Interviewer: The target is replication factor A protein 3 from Galdieria, with this sequence: MTTVSALPTEKAPFVNGSTIRQYVGKKVFIAGKVISLREGTLLVQTSDQQQLQIFGSRCTVGEGVPILCLVFVSPNGTATEIQTFPAGNNFDLNLYEEVSKFCNGPFASLF

The starting binder is a nanobody: EVQLVESGGGLVQAGGSLRLSCVASGITVRISDIAWYRQPPGNERDWVATIGPGHIFYADSVKGRFTVSRDNAKNTLYLQMNSLEPEDTATYYCWDIKRDIWGQGTLVTVSS

Here is the predicted structure of the unmutated complex.
């Protein structure tokens, strides 16, 4: 019996700007800082300092704020937003970057 | 209630063509991000193509052979599949990305 209250409950790898291209056509979690939001298109600076364009965003947080997103990966450094999760001002993007390397390294099968 | 219903699947010989339809209700396809996926027999689902407002993407394996389009008046997506090969055999689904809603699928069999 699946509970409806657990967040996030989606099983997807945690990636950065460098590894996201391996996941075209799949769902992933990615964190970064908001650069801009224009007409539903969100531009994010990822934990490894790359830029990601996210379509269909309903993100309401301001520029420079850390966010965690569940996205569907498209070619050419783009994605479509499925959901944005609160990250809080204390979210450590450097720590996230280390976690993303772990999830995509020798121990990836443990996740 | 949001529903996606695929149709147009069938048996076709290699080199042939088919056009699949995905009729949507409860959403407006003009402003939605919707993907085509396929599941070959006994395998995982593979992404085929995505269409959204102002953008279209294709998987490398189908680029140049498949074309996705929409008819906003009929609230319907199409997948035109040309130059079909046996490895294109699969159940084809449309998927509403943001709402995580799948159709029931339509089977395409490509014979040698």
């Amino acid at each position: 019996m699946t509970t409806v209250s657990a967040l996030p409950t989606e099983k997807a790898p945690f990636v950065n700007g460098s590894t996201i291209r391996q996941y075209v056509g799949k769902k992933v979690f990615i964190a970064g800082k908001v650069i801009s939001l224009r007409e539903g298109t969100l531009l994010v600076q990822t934990s490894d300092q790359q830029q990601l364009q996210i379509f269909g965003s309903r993100c309401t947080v301001g520029e420079g704020v850390p966010i965690l997103c569940l996205v569907f990966v498209s070619p050419n450094g783009t994605a479509t937003e499925i959901q944005t999760f609160p990250a809080g001002n204390n979210f450590d993007l450097n720590l996230y970057e280390e976690v993303s390397k772990f999830c995509n390294g020798p121990f990836a099968s443990l996740f | 209630e949001v529903q996606l219903v695929e149709s147009g699947g069938g048996l076709v010989q290699a080199g042939g063509s088919l056009r699949l339809s995905c009729v949507a209700s409860g959403i407006t396809v003009r402003i939605s991000d919707i993907a085509w996926y396929r599941q070959p027999p006994g395998n995982e689902r593979d992404w085929v193509a995505t269409i959204g407002p102002g953008h279209i993407f294709y998987a490398d394996s189908v680029k140049g052979r498949f074309t996705v389009s929409r008819d906003n008046a009929k609230n319907t997506l199409y997948l035109q599949m040309n130059s079909l090969e046996p490895e294109d055999t699969a159940t084809y689904y449309c998927w509403d990305i943001k709402r995580d809603i799948w159709g029931q699928g339509t089977l395409v069999t490509v014979s040698s």

Where does it sit?

Designer: Mostly on target strands bearing Lys27, Phe55, Phe72, Ser74, Pro75 and Thr80 through Ile82, and on a loop holding Gly56 and Arg58. Every structure and outcome here is predicted, not measured. Numbering runs sequentially along each chain, without an antibody scheme.

Interviewer: The first round swaps two residues in the binder's CDR3 loop, Ile97His/Lys98Arg. Ile97 rests on target Phe72 and Thr80. Lys98 hydrogen-bonds to the target backbone at Gly56 and Glu81 and salt-bridges Glu81. What's this likely to do to binding?

Designer: Likely diminish it. No reliable pose emerges. Histidine may be too polar for that surface, or arginine may fit poorly despite keeping the charge.

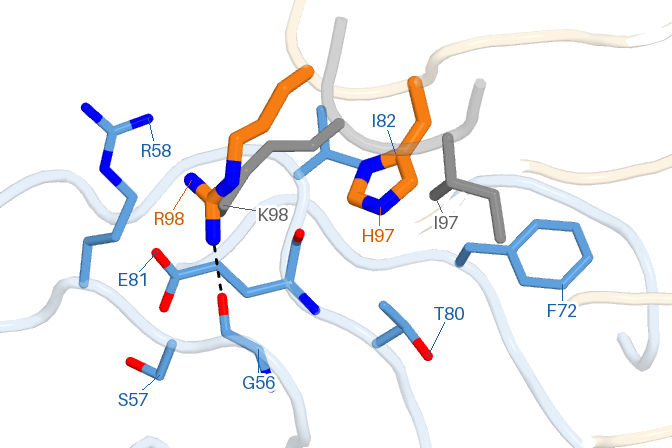
Ile97His/Lys98Arg near target Gly56, Phe72 and Glu81, with old side chains gray, new ones orange and target residues blue. Only one of the repeated predictions is pictured each time, with dashes for its possible hydrogen bonds; the text follows the consensus of the predictions, so the two can differ.

Interviewer: Asp33Tyr/Lys98Phe replaces that lysine and CDR1's Asp33, which lies against target Thr80. Stronger or weaker?

Designer: Far weaker, by prediction, with no dependable placement. Two charged residues become bulky rings, which may not suit their polar surroundings.

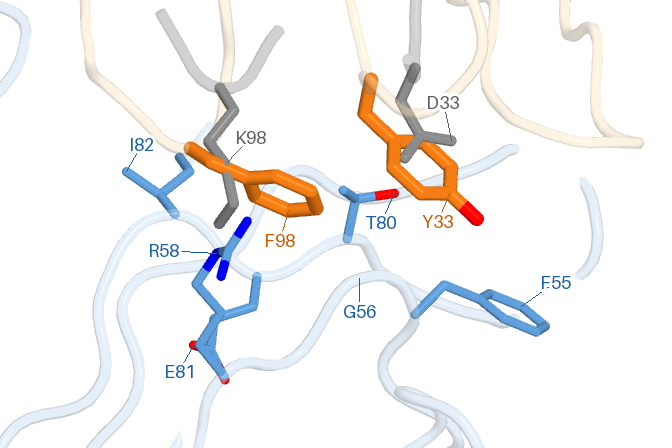
Asp33Tyr/Lys98Phe beside target Arg58, Thr80 and Glu81.

Interviewer: Asp33Lys/Asp100Trp changes Asp33 again, plus the CDR3 aspartate that salt-bridges target Lys27. How does binding shift, if at all?

Designer: The prediction shifts sharply downward, and the pose is uncertain. Tryptophan cannot keep that salt bridge, though the charge reversal at 33 could also be responsible.

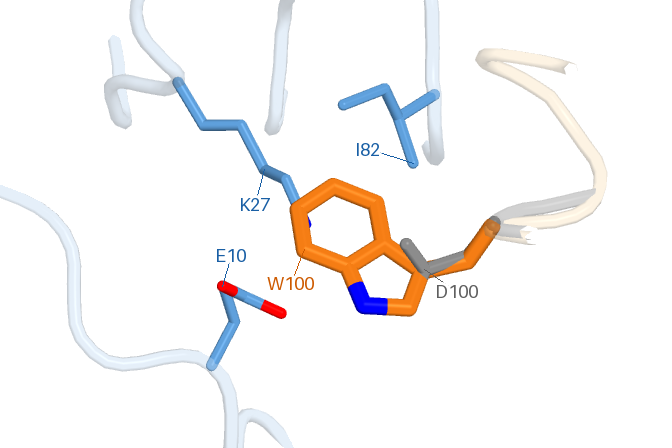
Asp100Trp laid onto the earlier pose, near target Glu10, Lys27 and Ile82.

Interviewer: Asp33Asn/Lys98Thr alters the binder's contacts with target Thr80 and Glu81. Where does it stand against the incumbent, our best design so far?

Designer: Behind it in predicted binding, with contacts unresolved. Both replacements are polar but neutral, so charge or reach may matter.

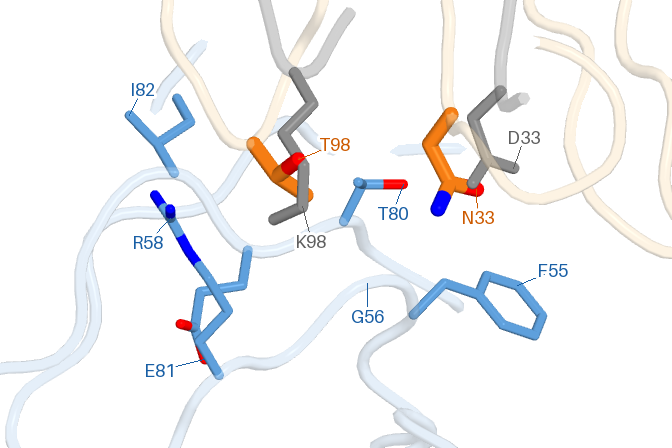
Asp33Asn/Lys98Thr with target Gly56, Thr80 and Glu81.

Interviewer: In CDR2, Phe57 lies against target Phe55, Ser74 and Pro75. Should I expect Phe57Gly to boost binding?

Designer: No, expect a decline. There is no trustworthy pose, but glycine offers that patch no side chain and may loosen the backbone.

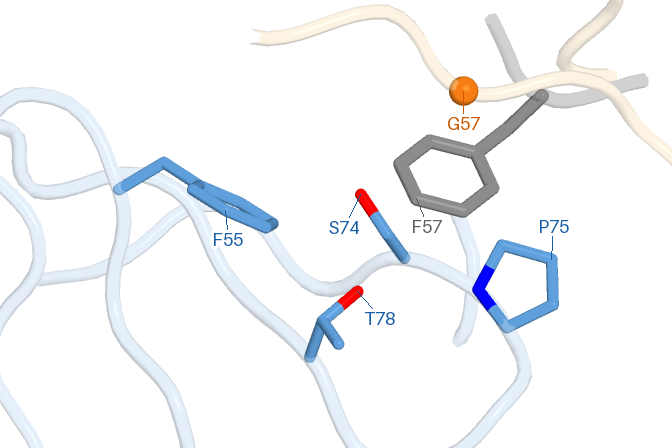
Phe57Gly facing target Phe55, Ser74 and Pro75.

Interviewer: Ile97Val/Lys98Tyr changes the residues on target Phe72 and Glu81. What's the likely effect?

Designer: Likely much poorer binding. Without a clear pose, I can only suspect the lost charge, valine's shorter reach, or both.

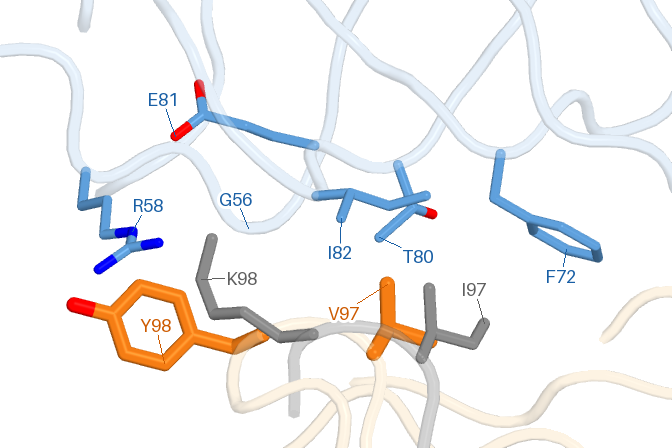
Ile97Val/Lys98Tyr near target Arg58, Phe72 and Glu81.

Interviewer: Take Ile97Phe alone, where isoleucine meets target Phe72 and Thr80. Stronger or weaker?

Designer: Neither; they're predicted about equal, so the starting design stays. The ring keeps both contacts and adds target Ile82, while binder Lys98 loses its salt bridge. Those changes may cancel.

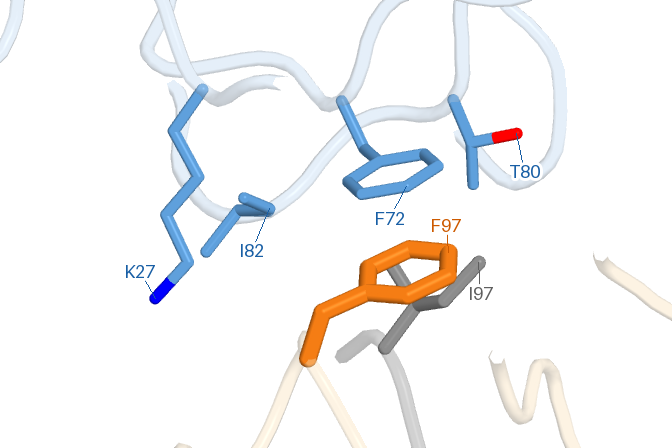
Ile97Phe among target Phe72, Thr80 and Ile82.

Interviewer: Asp33Ser/His55Gln replaces the aspartate on target Thr80 and the CDR2 histidine on target Phe55. Does binding shift?

Designer: Steeply downward, as modelled, with no settled placement. Losing either the carboxylate or the ring contact could explain it.

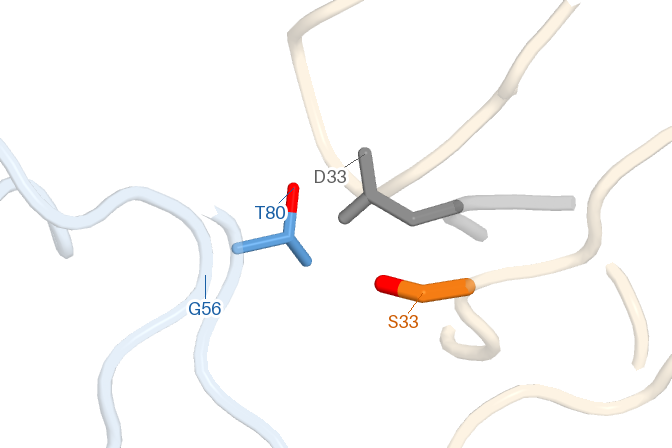
Asp33Ser beside target Gly56 and Thr80.

Interviewer: Phe57Lys replaces the ring on target Phe55, Ser74 and Pro75. Where does that stand?

Designer: Behind the incumbent, by prediction. Its contacts are uncertain, but a long, positive side chain may suit this patch poorly.

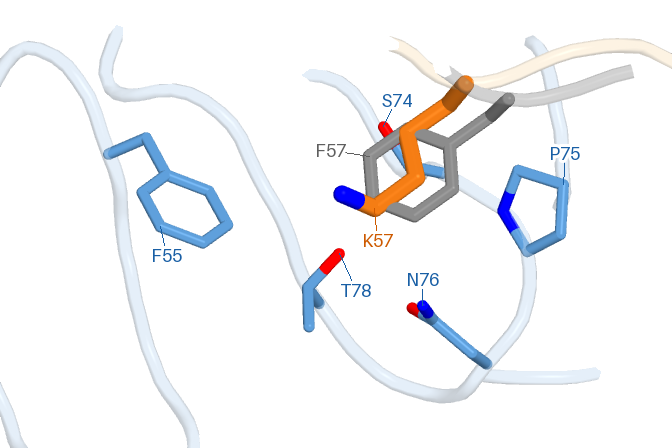
Phe57Lys near target Phe55, Ser74 and Pro75.

Interviewer: Trp95Tyr/Lys98Glu changes CDR3's tryptophan, lying on target Lys27 and Phe72, and the lysine paired with target Glu81. Should I expect a boost?

Designer: No, expect a drop. No convincing pose forms. The new glutamate might repel target Glu81, but its effect can't be separated from the tyrosine's.

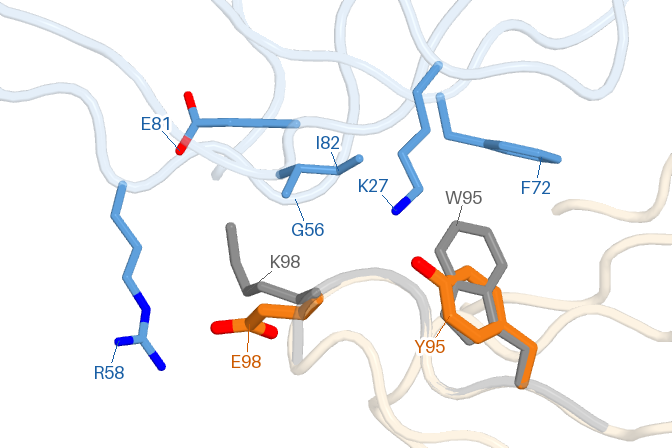
Trp95Tyr/Lys98Glu laid onto the earlier pose, near target Lys27, Phe72 and Glu81.

Interviewer: CDR2's Thr50 only grazes target Phe72. What's Thr50Ile likely to do to binding?

Designer: Likely reduce it. The placement is unclear; perhaps isoleucine, branched close to the backbone, adds bulk where it doesn't fit.

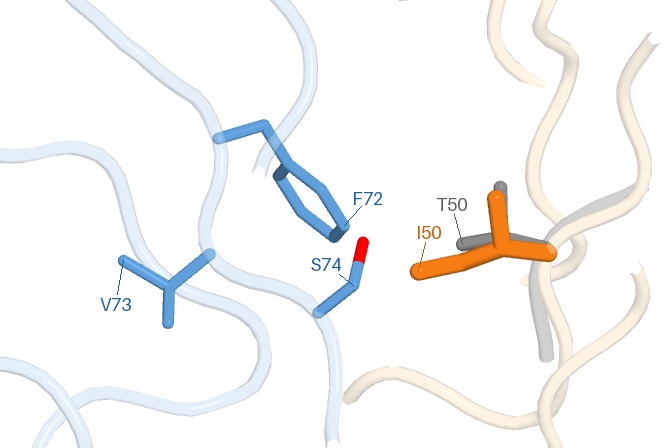
Thr50Ile beside target Phe72, Val73 and Ser74.

Interviewer: Asp33Thr changes only the aspartate against target Thr80. Stronger or weaker?

Designer: Much weaker in the prediction, with no firm pose. This isolates position 33, suggesting that aspartate's charge or shape matters, although its modest contact doesn't explain so large an effect.

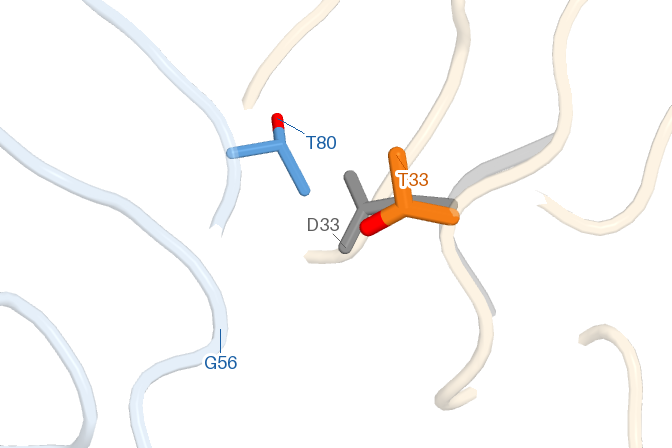
Asp33Thr next to target Gly56 and Thr80.

Interviewer: Trp95Asn puts a small amide where the ring meets target Lys27 and Phe72. How does binding shift, if at all?

Designer: Predicted binding shifts upward, and this becomes the incumbent. Asn95 makes no consistent target contact, and binder Lys98 loses its salt bridge, so those contacts don't explain the gain. Possibly removing the bulky ring lets CDR3 settle differently.

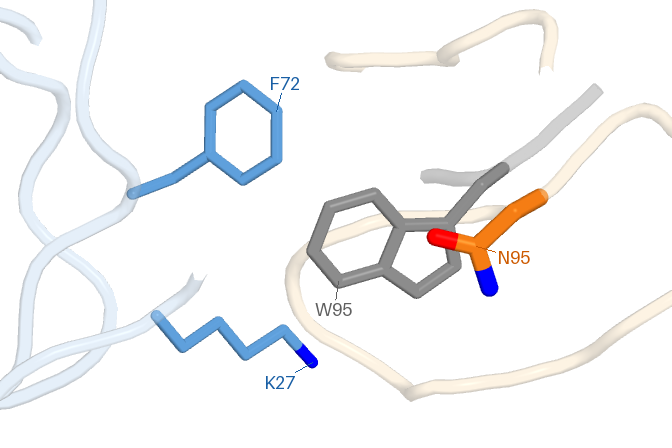
Trp95Asn near target Lys27 and Phe72.

Interviewer: Next is Tyr58Phe/Ile97Tyr. CDR2's Tyr58 brushes target Pro75. Ile97 now touches target Phe72 and Ile82, and its backbone hydrogen-bonds to target Lys27. Where does the variant stand?

Designer: Behind the incumbent, as computed. Those contacts persist, and binder Lys98 even gains a hydrogen bond to target Glu81's backbone and contact with Ile82. Nothing there accounts for the decline.

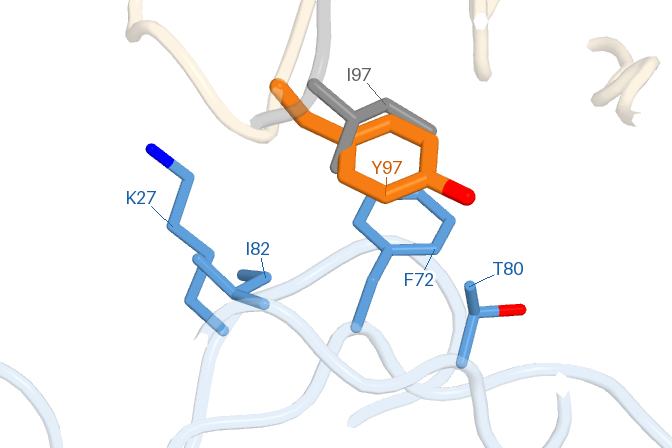
Ile97Tyr among target Lys27, Phe72 and Ile82.

Interviewer: Asp33Ser/Lys98Arg replaces the aspartate on target Thr80 and a lysine now just skimming target Gly56 and Thr80 through Ile82. Should I expect a boost?

Designer: No, expect a large decline, with no reliable pose. That fits a need for Asp33, though arginine may contribute.

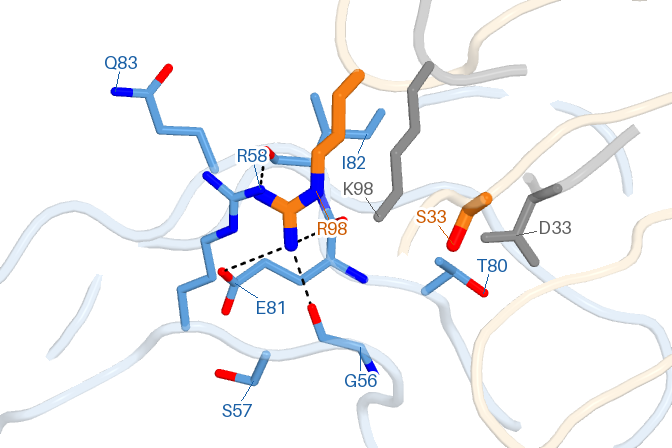
Asp33Ser/Lys98Arg near target Gly56, Thr80 and Glu81.

Interviewer: Thr50Leu returns to the threonine lightly touching target Phe72. What's it likely to do to binding?

Designer: Likely enhance it, and the swap is kept. Leu50 sits against target Phe72, and binder Ile97 regains target Thr80. Leucine branches farther out than isoleucine and may reach the ring more comfortably. However, isoleucine is tried alongside Trp95 and leucine alongside Asn95, so shape may not be the whole explanation.

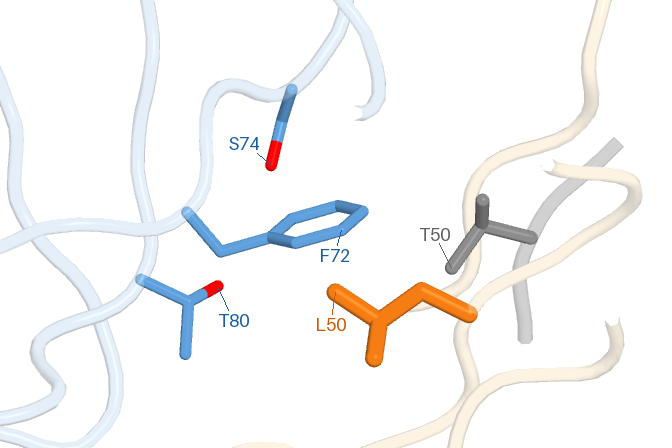
Thr50Leu beside target Phe72, Ser74 and Thr80.

Interviewer: Leu50Pro replaces that leucine on target Phe72. Stronger or weaker?

Designer: Far weaker, as predicted, and the pose is unresolved. Proline probably gives up leucine's reach and may distort the backbone.

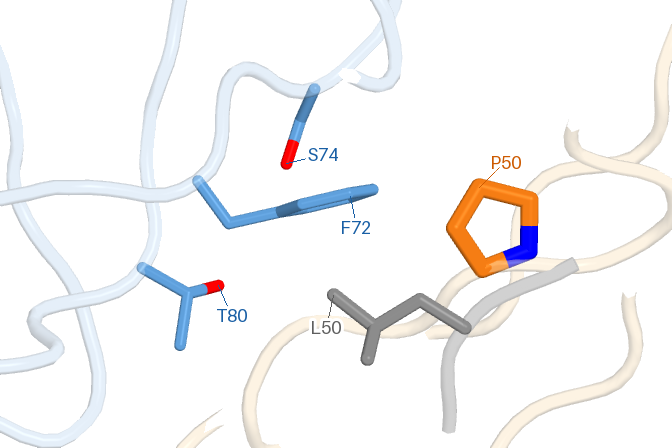
Leu50Pro beside target Phe72, Ser74 and Thr80.

Interviewer: Phe57Asp/Ile97Leu replaces the ring on target Phe55, Ser74 and Pro75, and the isoleucine on target Phe72 and Thr80 whose backbone bonds to Lys27. How does binding shift?

Designer: Upward in the prediction, so both swaps are kept. Asp57 hydrogen-bonds to target Ser74 and still touches Pro75. Leu97 loses the backbone bond but covers target Phe72, Thr80 and Ile82. Binder Leu50 now touches target Thr80, binder His55 hydrogen-bonds to it, and binder Lys98 meets target Arg58, while framework Trp47 leaves target Val24. Aspartate may supply an acceptor that glycine and lysine side chains cannot, and leucine may fit more snugly, but neither swap can be credited alone.

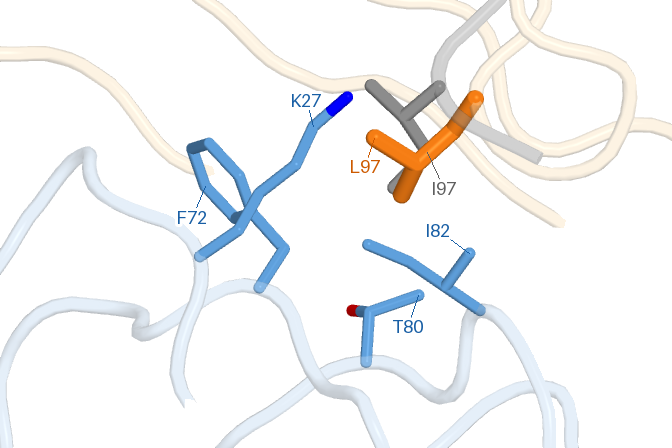
Ile97Leu among target Phe72, Thr80 and Ile82.

Interviewer: Which design is best overall?

Designer: Thr50Leu/Phe57Asp/Trp95Asn/Ile97Leu, predicted to bind far better than the start, with moderate confidence in its interface: EVQLVESGGGLVQAGGSLRLSCVASGITVRISDIAWYRQPPGNERDWVALIGPGHIDYADSVKGRFTVSRDNAKNTLYLQMNSLEPEDTATYYCNDLKRDIWGQGTLVTVSS

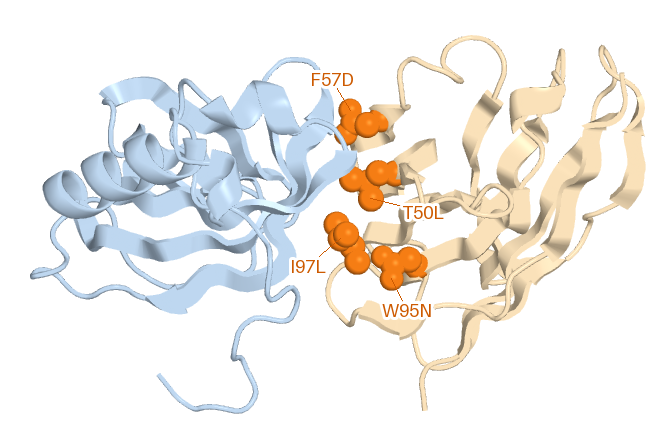
The final complex, with the target pale blue, the binder pale orange and the changed side chains as orange spheres.

Interviewer: So what does this target want from a binder?

Designer: The predictions favor nonpolar cover over target Phe72, Thr80 and Ile82, supplied by binder Trp47, Leu50 and Leu97. Around that, they favor polar partners: binder His55 for target Thr80, binder Asp57 for target Ser74, binder Asp100 for target Lys27, and binder Lys98 for the target backbone at Gly56 and Glu81. Those polar choices are never tested singly, so their individual worth is less certain.

On the binder, the predictions also favor keeping Asp33 and having a small asparagine rather than tryptophan at 95. They argue against proline at 50, isoleucine there at least alongside Trp95, and glycine or lysine at 57. An aromatic ring at 97 shows no predicted advantage, and every variant that replaces Asp33 or Lys98 is expected to bind less well.